Researcher: The target is a protein with the N-terminal domain of a PadR transcription regulator, and the binder is a helical minibinder of 89 residues.

Target sequence: MKIENTKAQMRKGVLEYCILSILRDEDAYVAEILDTLKDAKLLVVEGTIYPLLTRLKNAGLLSYRWEESTSGPPRKYYGLTETGKLFLKELSSTWDDLHNAVTKVTTKKTKQDE

Starting binder: GLEELRKKYFDAIMEADYRGEKQGVRDAIFNAYVENNKIAERKADEALAEVEDDEDEEEADKEIRRLEKEYYAVADEAVEEYRRRRRRR

This is the structural model for those sequences.
């Protein structure tokens, strides 16, 4: 088993939460979402983002509109729906719980947070 | 197929150009990308509907990436053909 496959699977589990969080305060193009994820070292192959965006759109959590470009093809400009904002709030709470649980299991045994 | 779609979009752009309206050409170009993307999205929804396990999900991911690239290129090709013909005039 290659370590890179294991790393990719670990990151995949949180990408939906990260995408929704990026769109919380500001609509974005796919390239901007990708740049944010890459800057945070959540390394995503560009083609992988579209399946996730499609799933989130079909679930009613985000939507897009087309924006014309003066120099190239038009681009999809994504944003959260009202349902998406509510869902993200629940995901934030779930993430806090997961983070705490994982930290308890993976840290040194001298901690009392068990 | 895809060549038929490319020709359809090219013909729409050329028709707008013959009418002499700059906004009409821009609208036809915009429409080519939007309409072609709608087709790719329907196919992507079909691929996602067939997913039952993680292996199916990986195959759907590959198919969605392929569809997006392929259908975007169809619109690009129609627009580039229009621009090549315009430059020859």

What is the site like?

Modeller: It spans a helical surface of the target, including Y50, P51, T54 and R55, strands carrying Y64, W66 and K76, and a loop with P73 and P74. Binder helices 2 and 3 lie against it. Structures and outcomes alike are computed, not measured, with each change in binding reflecting how a structure prediction model rates that mutant's interface. Each mutant is compared with the parent, the best design so far.

Researcher: What does E41→F do in helix 2?

Modeller: It underperforms badly in silico. Binder E41 forms a salt bridge with target K76 and a hydrogen bond to Y64. Phenylalanine can make neither, which may be why the mutant has no reliable placement on the target.

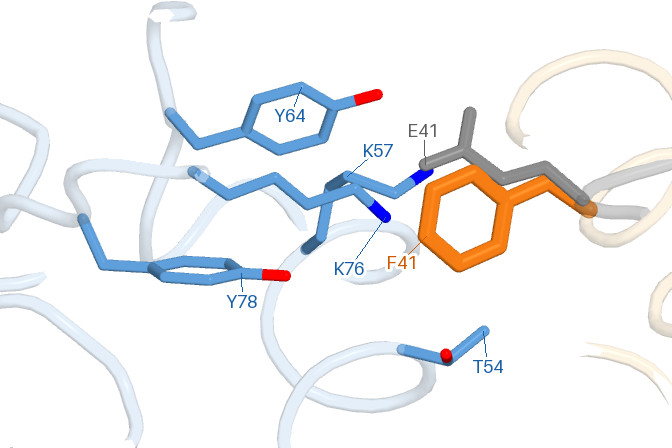
E41→F laid onto the parent's pose near target Y64 and K76, with the old side chain gray, the new one orange and target residues blue. Each close-up shows one of several predicted models, with close polar atoms joined by dashes; the description keeps to bonds found in a majority of the models.

Researcher: And L48→P, further along that helix?

Modeller: It is inferior by the score. Leucine rests against target T54 and R55, while the proline mutant's docking is uncertain. Proline probably gives up that packing and distorts the helix too.

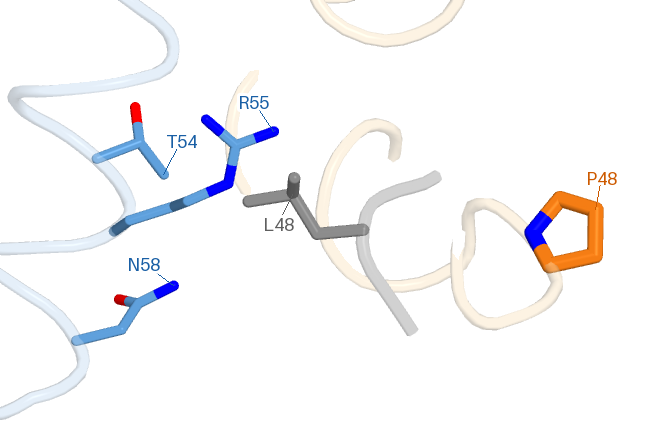
L48→P laid onto the parent's pose, beside target T54, R55 and N58.

Researcher: How does D45→A in helix 2 fare?

Modeller: It outperforms the start in silico and becomes the parent. Aspartate hydrogen-bonds to target N58, which alanine only grazes. The binder shifts: its I64 gains target T54 and its R65 gains P51, while its L48 leaves T54 and its Y72 loses a hydrogen bond to the P74 backbone. The small, helix-friendly side chain may allow a better overall fit.

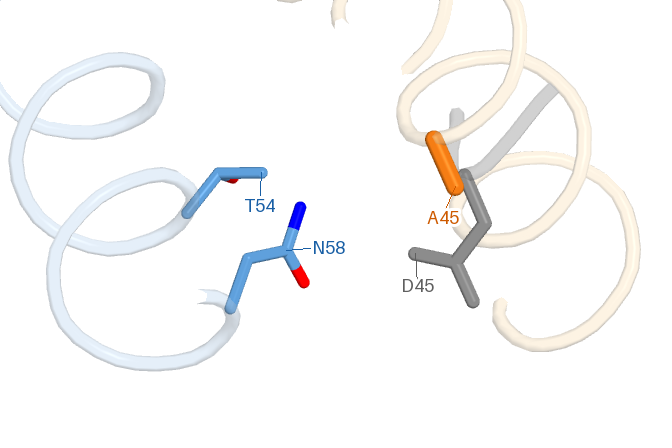
D45→A with target T54 and N58.

Researcher: What about L48→F together with D61→A in helix 3?

Modeller: That pair is far inferior by the score. In the parent, L48 lies against target R55 and N58, and D61 touches target P51 and pairs with R55. The mutant finds no dependable pose. Added bulk, the lost charge or both could be responsible.

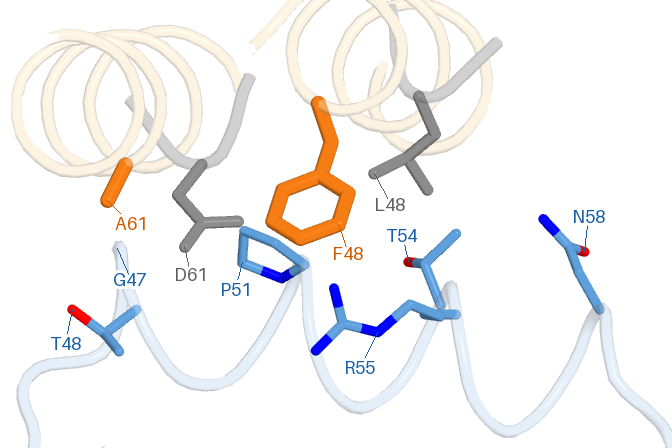
L48→F and D61→A near target P51, R55 and N58.

Researcher: And L48→Y with E55→R in helix 3?

Modeller: This mutant underperforms in silico. Tyrosine only brushes target P51 and R55, and binder I64 loses target T54. Binder position 55 makes no lasting contact either way, so poorer packing is a plausible cause, though the charge reversal may contribute.

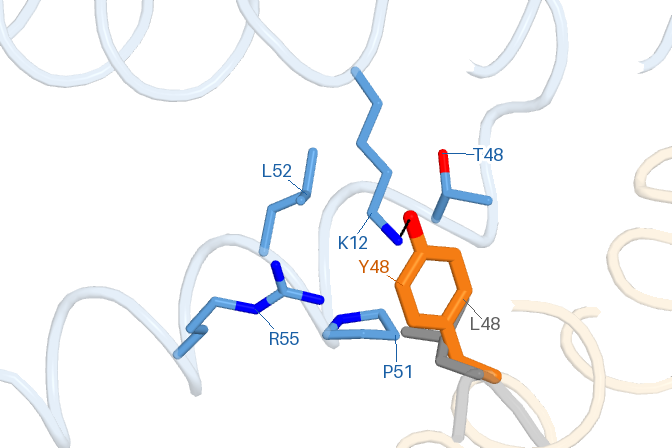
L48→Y near target P51 and R55, with the parent laid onto the new pose.

Researcher: What happens with D61→Y?

Modeller: By the score, it is inferior. Tyrosine keeps the contact with target P51 but loses the salt bridge to R55, suggesting that charge matters here.

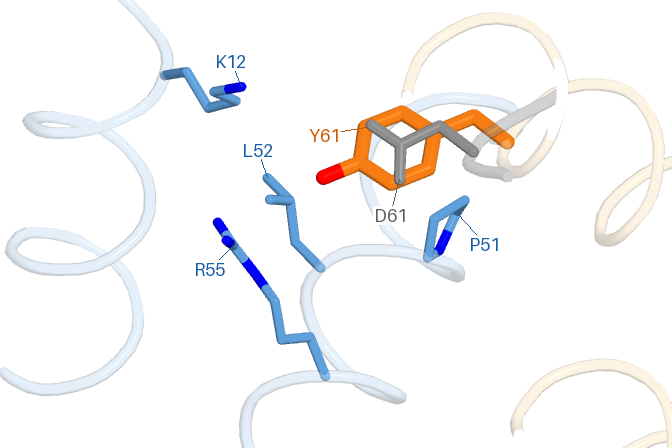
D61→Y with target K12, P51 and R55.

Researcher: And L48→V?

Modeller: Valine underperforms leucine in silico. It loses target R55 and scarcely reaches N58, while binder Y72 comes off target P73. Being hydrophobic seems insufficient without leucine's reach and shape.

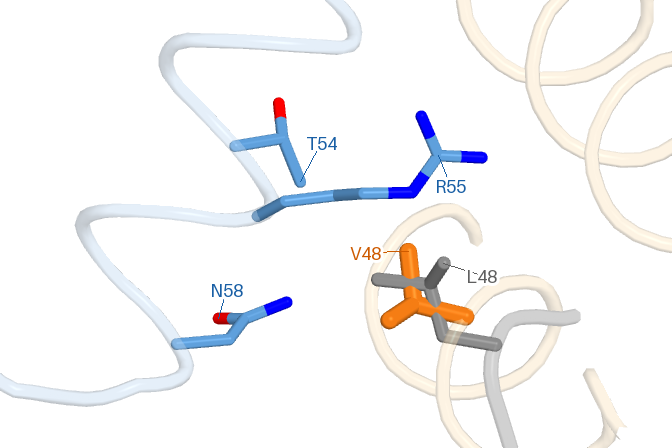
L48→V with target T54, R55 and N58.

Researcher: How about Y33→V in helix 2?

Modeller: It is about level by the score, so the parent keeps tyrosine. The ring lies on target P73 and P74, whereas valine meets W66 and P74. Binder Y72 also loses P73. One nonpolar contact may be making up for others.

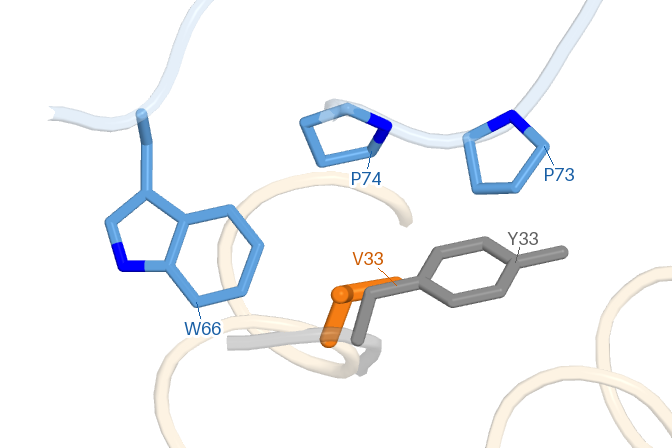
Y33→V with target W66, P73 and P74.

Researcher: What does R65→Q do in helix 3?

Modeller: It is superior by the score and is carried forward. Arginine leans on target G47 and P51. Glutamine stays against G47 and hydrogen-bonds to its backbone, which glycine leaves accessible. That bond may help, as may removing a positive charge near a basic part of the target.

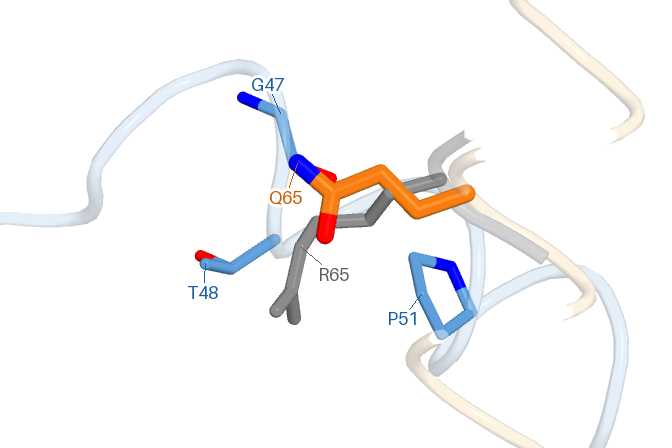
R65→Q with target G47, T48 and P51.

Researcher: And L48→Q with E68→I in helix 3?

Modeller: Together they underperform heavily in silico. Glutamine still touches target R55 and now hydrogen-bonds to N58, and isoleucine meets target Y50 as glutamate does. These contacts don't explain so large a drop.

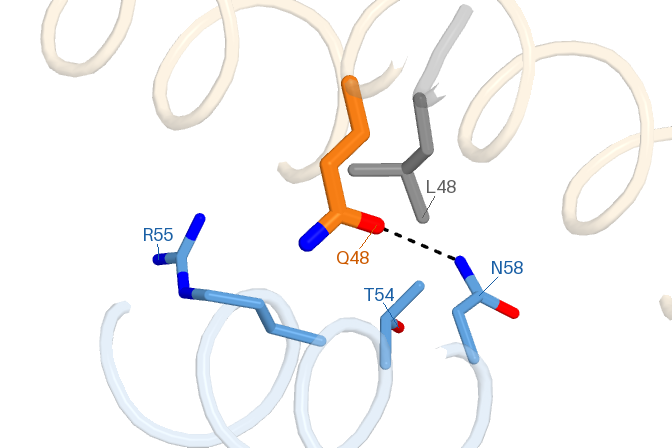
L48→Q with target T54, R55 and N58.

Researcher: What about A44→H in helix 2 with I64→N in helix 3?

Modeller: The mutant is far inferior by the score. Binder A44 skims target T54 and I64 sits against P51 and T54, but with both replaced no trustworthy complex emerges. Histidine may crowd the interface, or asparagine may spoil a nonpolar contact.

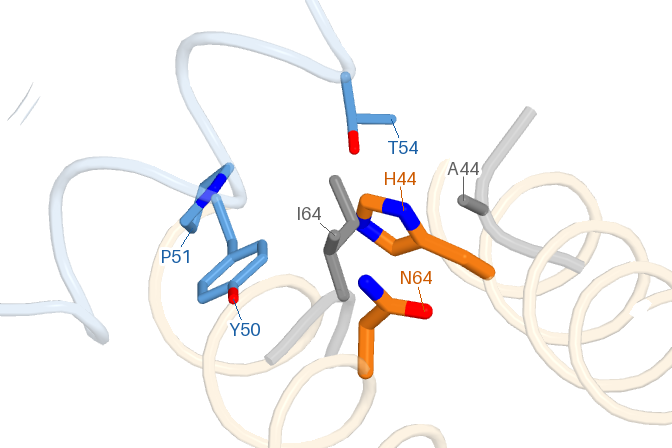
A44→H and I64→N with target Y50, P51 and T54.

Researcher: And L48→T with Q65→S?

Modeller: In silico, it underperforms the parent. Threonine loses target R55 and hardly meets N58. Serine keeps the hydrogen bond to target G47 but not the packing against it. Either side chain may be too short.

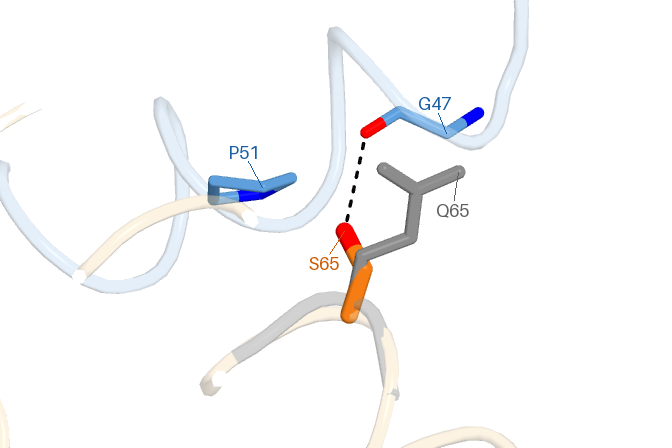
Q65→S with target G47 and P51.

Researcher: What does A45→D do in this parent?

Modeller: Restoring aspartate is inferior by the score. The hydrogen bond to target N58 returns, but binder E41 loses a salt bridge that it makes to target K57 in the parent. An added hydrogen bond can apparently cost more nearby than it supplies.

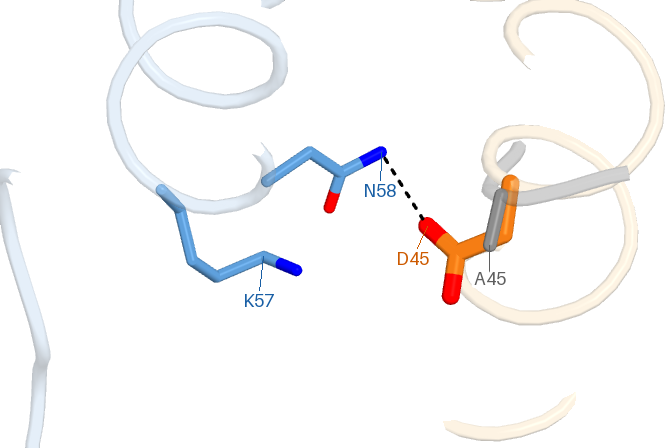
A45→D with target K57 and N58.

Researcher: And R85→E, near the end of helix 3?

Modeller: It underperforms in silico. Neither side chain stays in touch with the target, so the contacts offer no explanation.

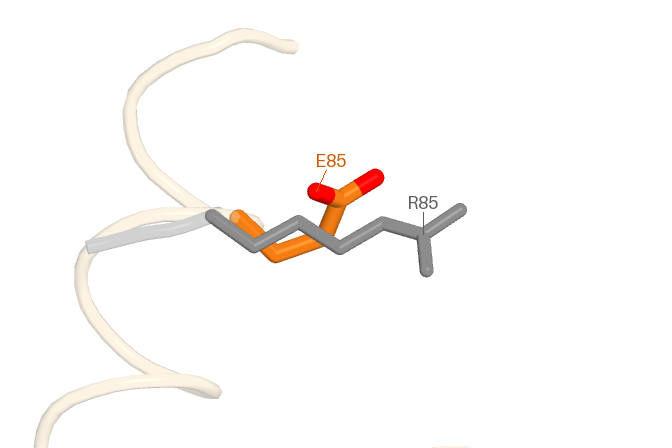
R85→E, with no target residue close enough to draw.

Researcher: How about E21→D, in a binder loop?

Modeller: The score is essentially unchanged, and the parent stays. Neither acid engages the target consistently. A salt bridge from binder R26 to target E68 disappears at little apparent cost.

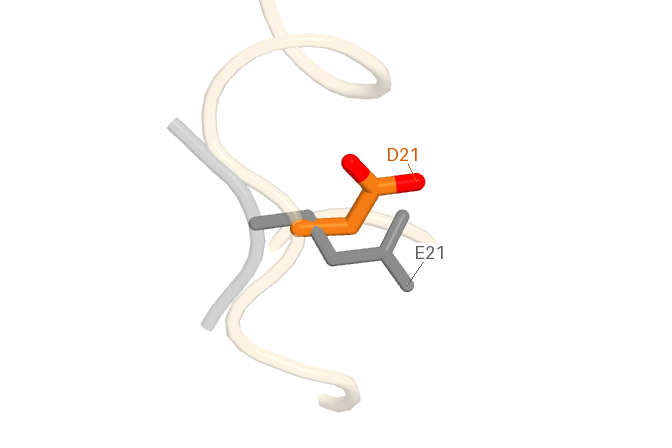
E21→D, with no target residue near enough to show.

Researcher: And E41→D?

Modeller: Aspartate is inferior by the score. Glutamate lies against target K57 and Y64, hydrogen-bonds to Y64 and bridges to K57 and K76. Aspartate keeps only the hydrogen bond, and binder R26 again loses target E68. The charge is the same, so glutamate's extra length is probably what reaches the lysines.

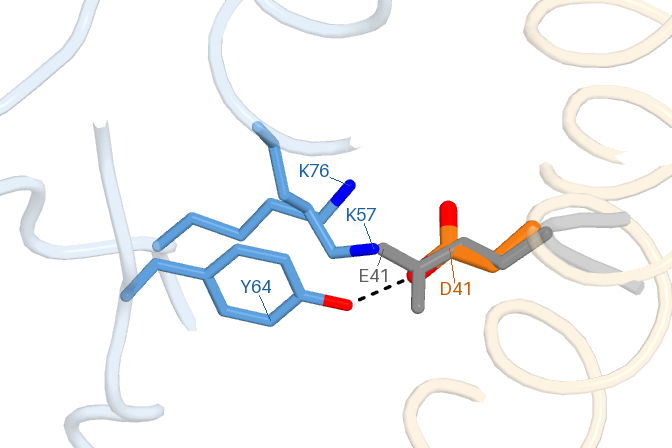
E41→D with target K57, Y64 and K76.

Researcher: What does E57→W do in helix 3?

Modeller: It underperforms by a wide margin in silico. Binder E57 lies along target R55 and forms salt bridges with it and K12. With tryptophan, the binder cannot be placed with confidence, probably because a bulky neutral ring suits that basic patch poorly.

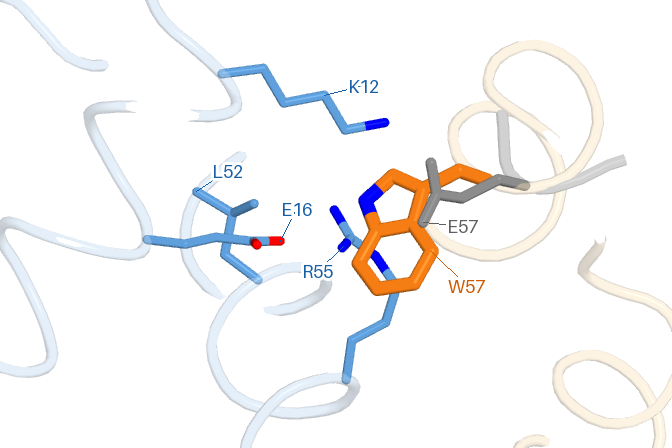
E57→W laid onto the parent's pose, near target K12 and R55.

Researcher: And D61→L?

Modeller: It is inferior by the score. Like tyrosine, leucine keeps target P51 and forfeits the salt bridge to R55. A new hydrogen bond from binder E68 to target T54 does not appear to compensate.

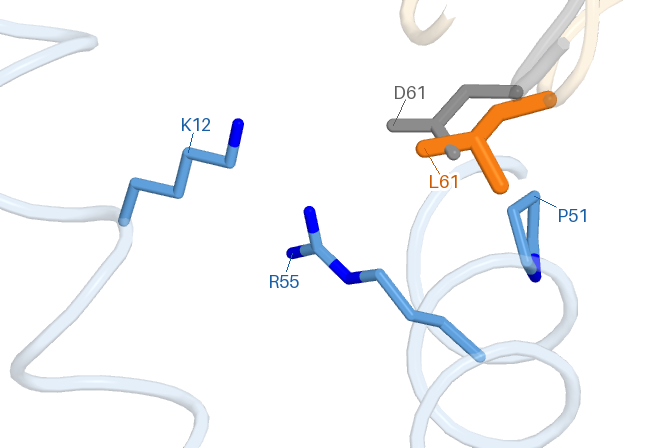
D61→L with target K12, P51 and R55.

Researcher: What about N37→D in helix 2 with E68→F?

Modeller: This mutant outperforms the parent in silico and takes its place. Asparagine hydrogen-bonds to target Y64 and K76 and touches W66. Aspartate lies against W66 and K76, with a hydrogen bond to the first and a salt bridge to the second. Phenylalanine keeps the contact with target Y50, now between two aromatic side chains.

Elsewhere, binder L48 gains target T54, Q65 gains target T48, Y72 trades target P73 for Y50, and E41 loses its hydrogen bond to target Y64. The new charge pair and the aromatic contact are both plausible benefits, but neither replacement appears alone, so the credit cannot be assigned.

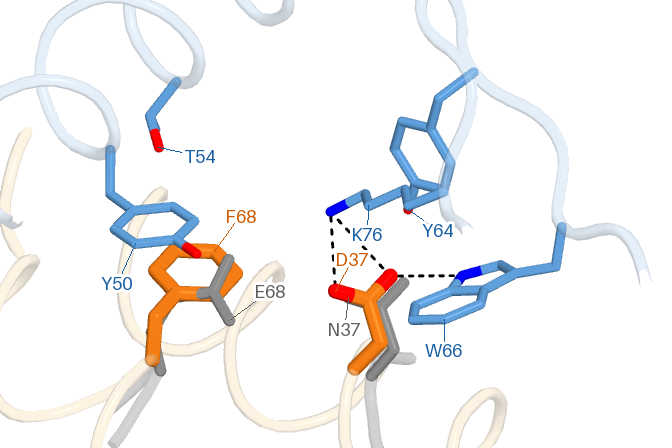
N37→D and E68→F with target Y50, Y64, W66 and K76.

Researcher: Which design ranks highest overall?

Modeller: The one carrying D45→A, R65→Q, N37→D and E68→F. It is far superior to the start by the score, and its interface is predicted with confidence.

Final binder: GLEELRKKYFDAIMEADYRGEKQGVRDAIFNAYVENDKIAERKAAEALAEVEDDEDEEEADKEIQRLFKEYYAVADEAVEEYRRRRRRR

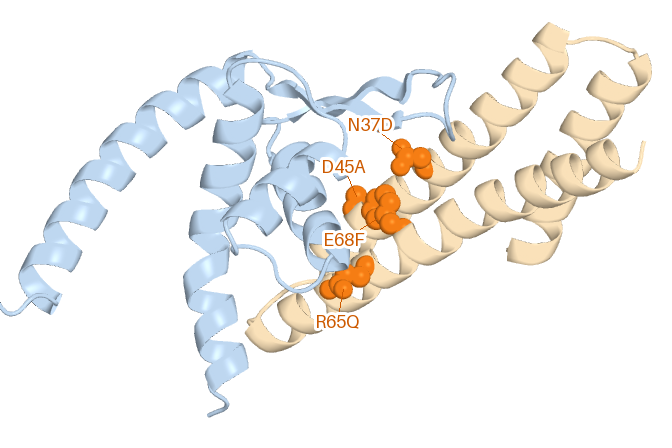
The whole final complex, with the target pale blue, the binder pale orange and side chains that differ from the start as orange spheres.

Researcher: So what does this target want from a binder?

Modeller: The predictions favor acids placed to reach its basic residues: binder E41 toward target K57 and K76, and binder E57 and D61 toward target K12 and R55. Binder D37 also pairs with K76, though its support comes only jointly with F68.

They also favor well-fitted nonpolar packing. Binder L48, on target T54 and R55, ranks above every mutant that replaces it. Binder I64, F68 and Y72 gather around target Y50, while binder F30, Y33 and V34 cover target W66 and the proline loop, with valine tolerated at 33. Alanine is preferred to aspartate at binder position 45, and glutamine to arginine at 65, beside target G47.

The predictions disfavor swapping the acids at binder positions 41, 57 and 61 for hydrophobic side chains, shortening E41, and putting proline or valine at 48. Bulk at 44 combined with polarity at 64 is also one to avoid, as is glutamate at 85, even though it makes no lasting contact with the target.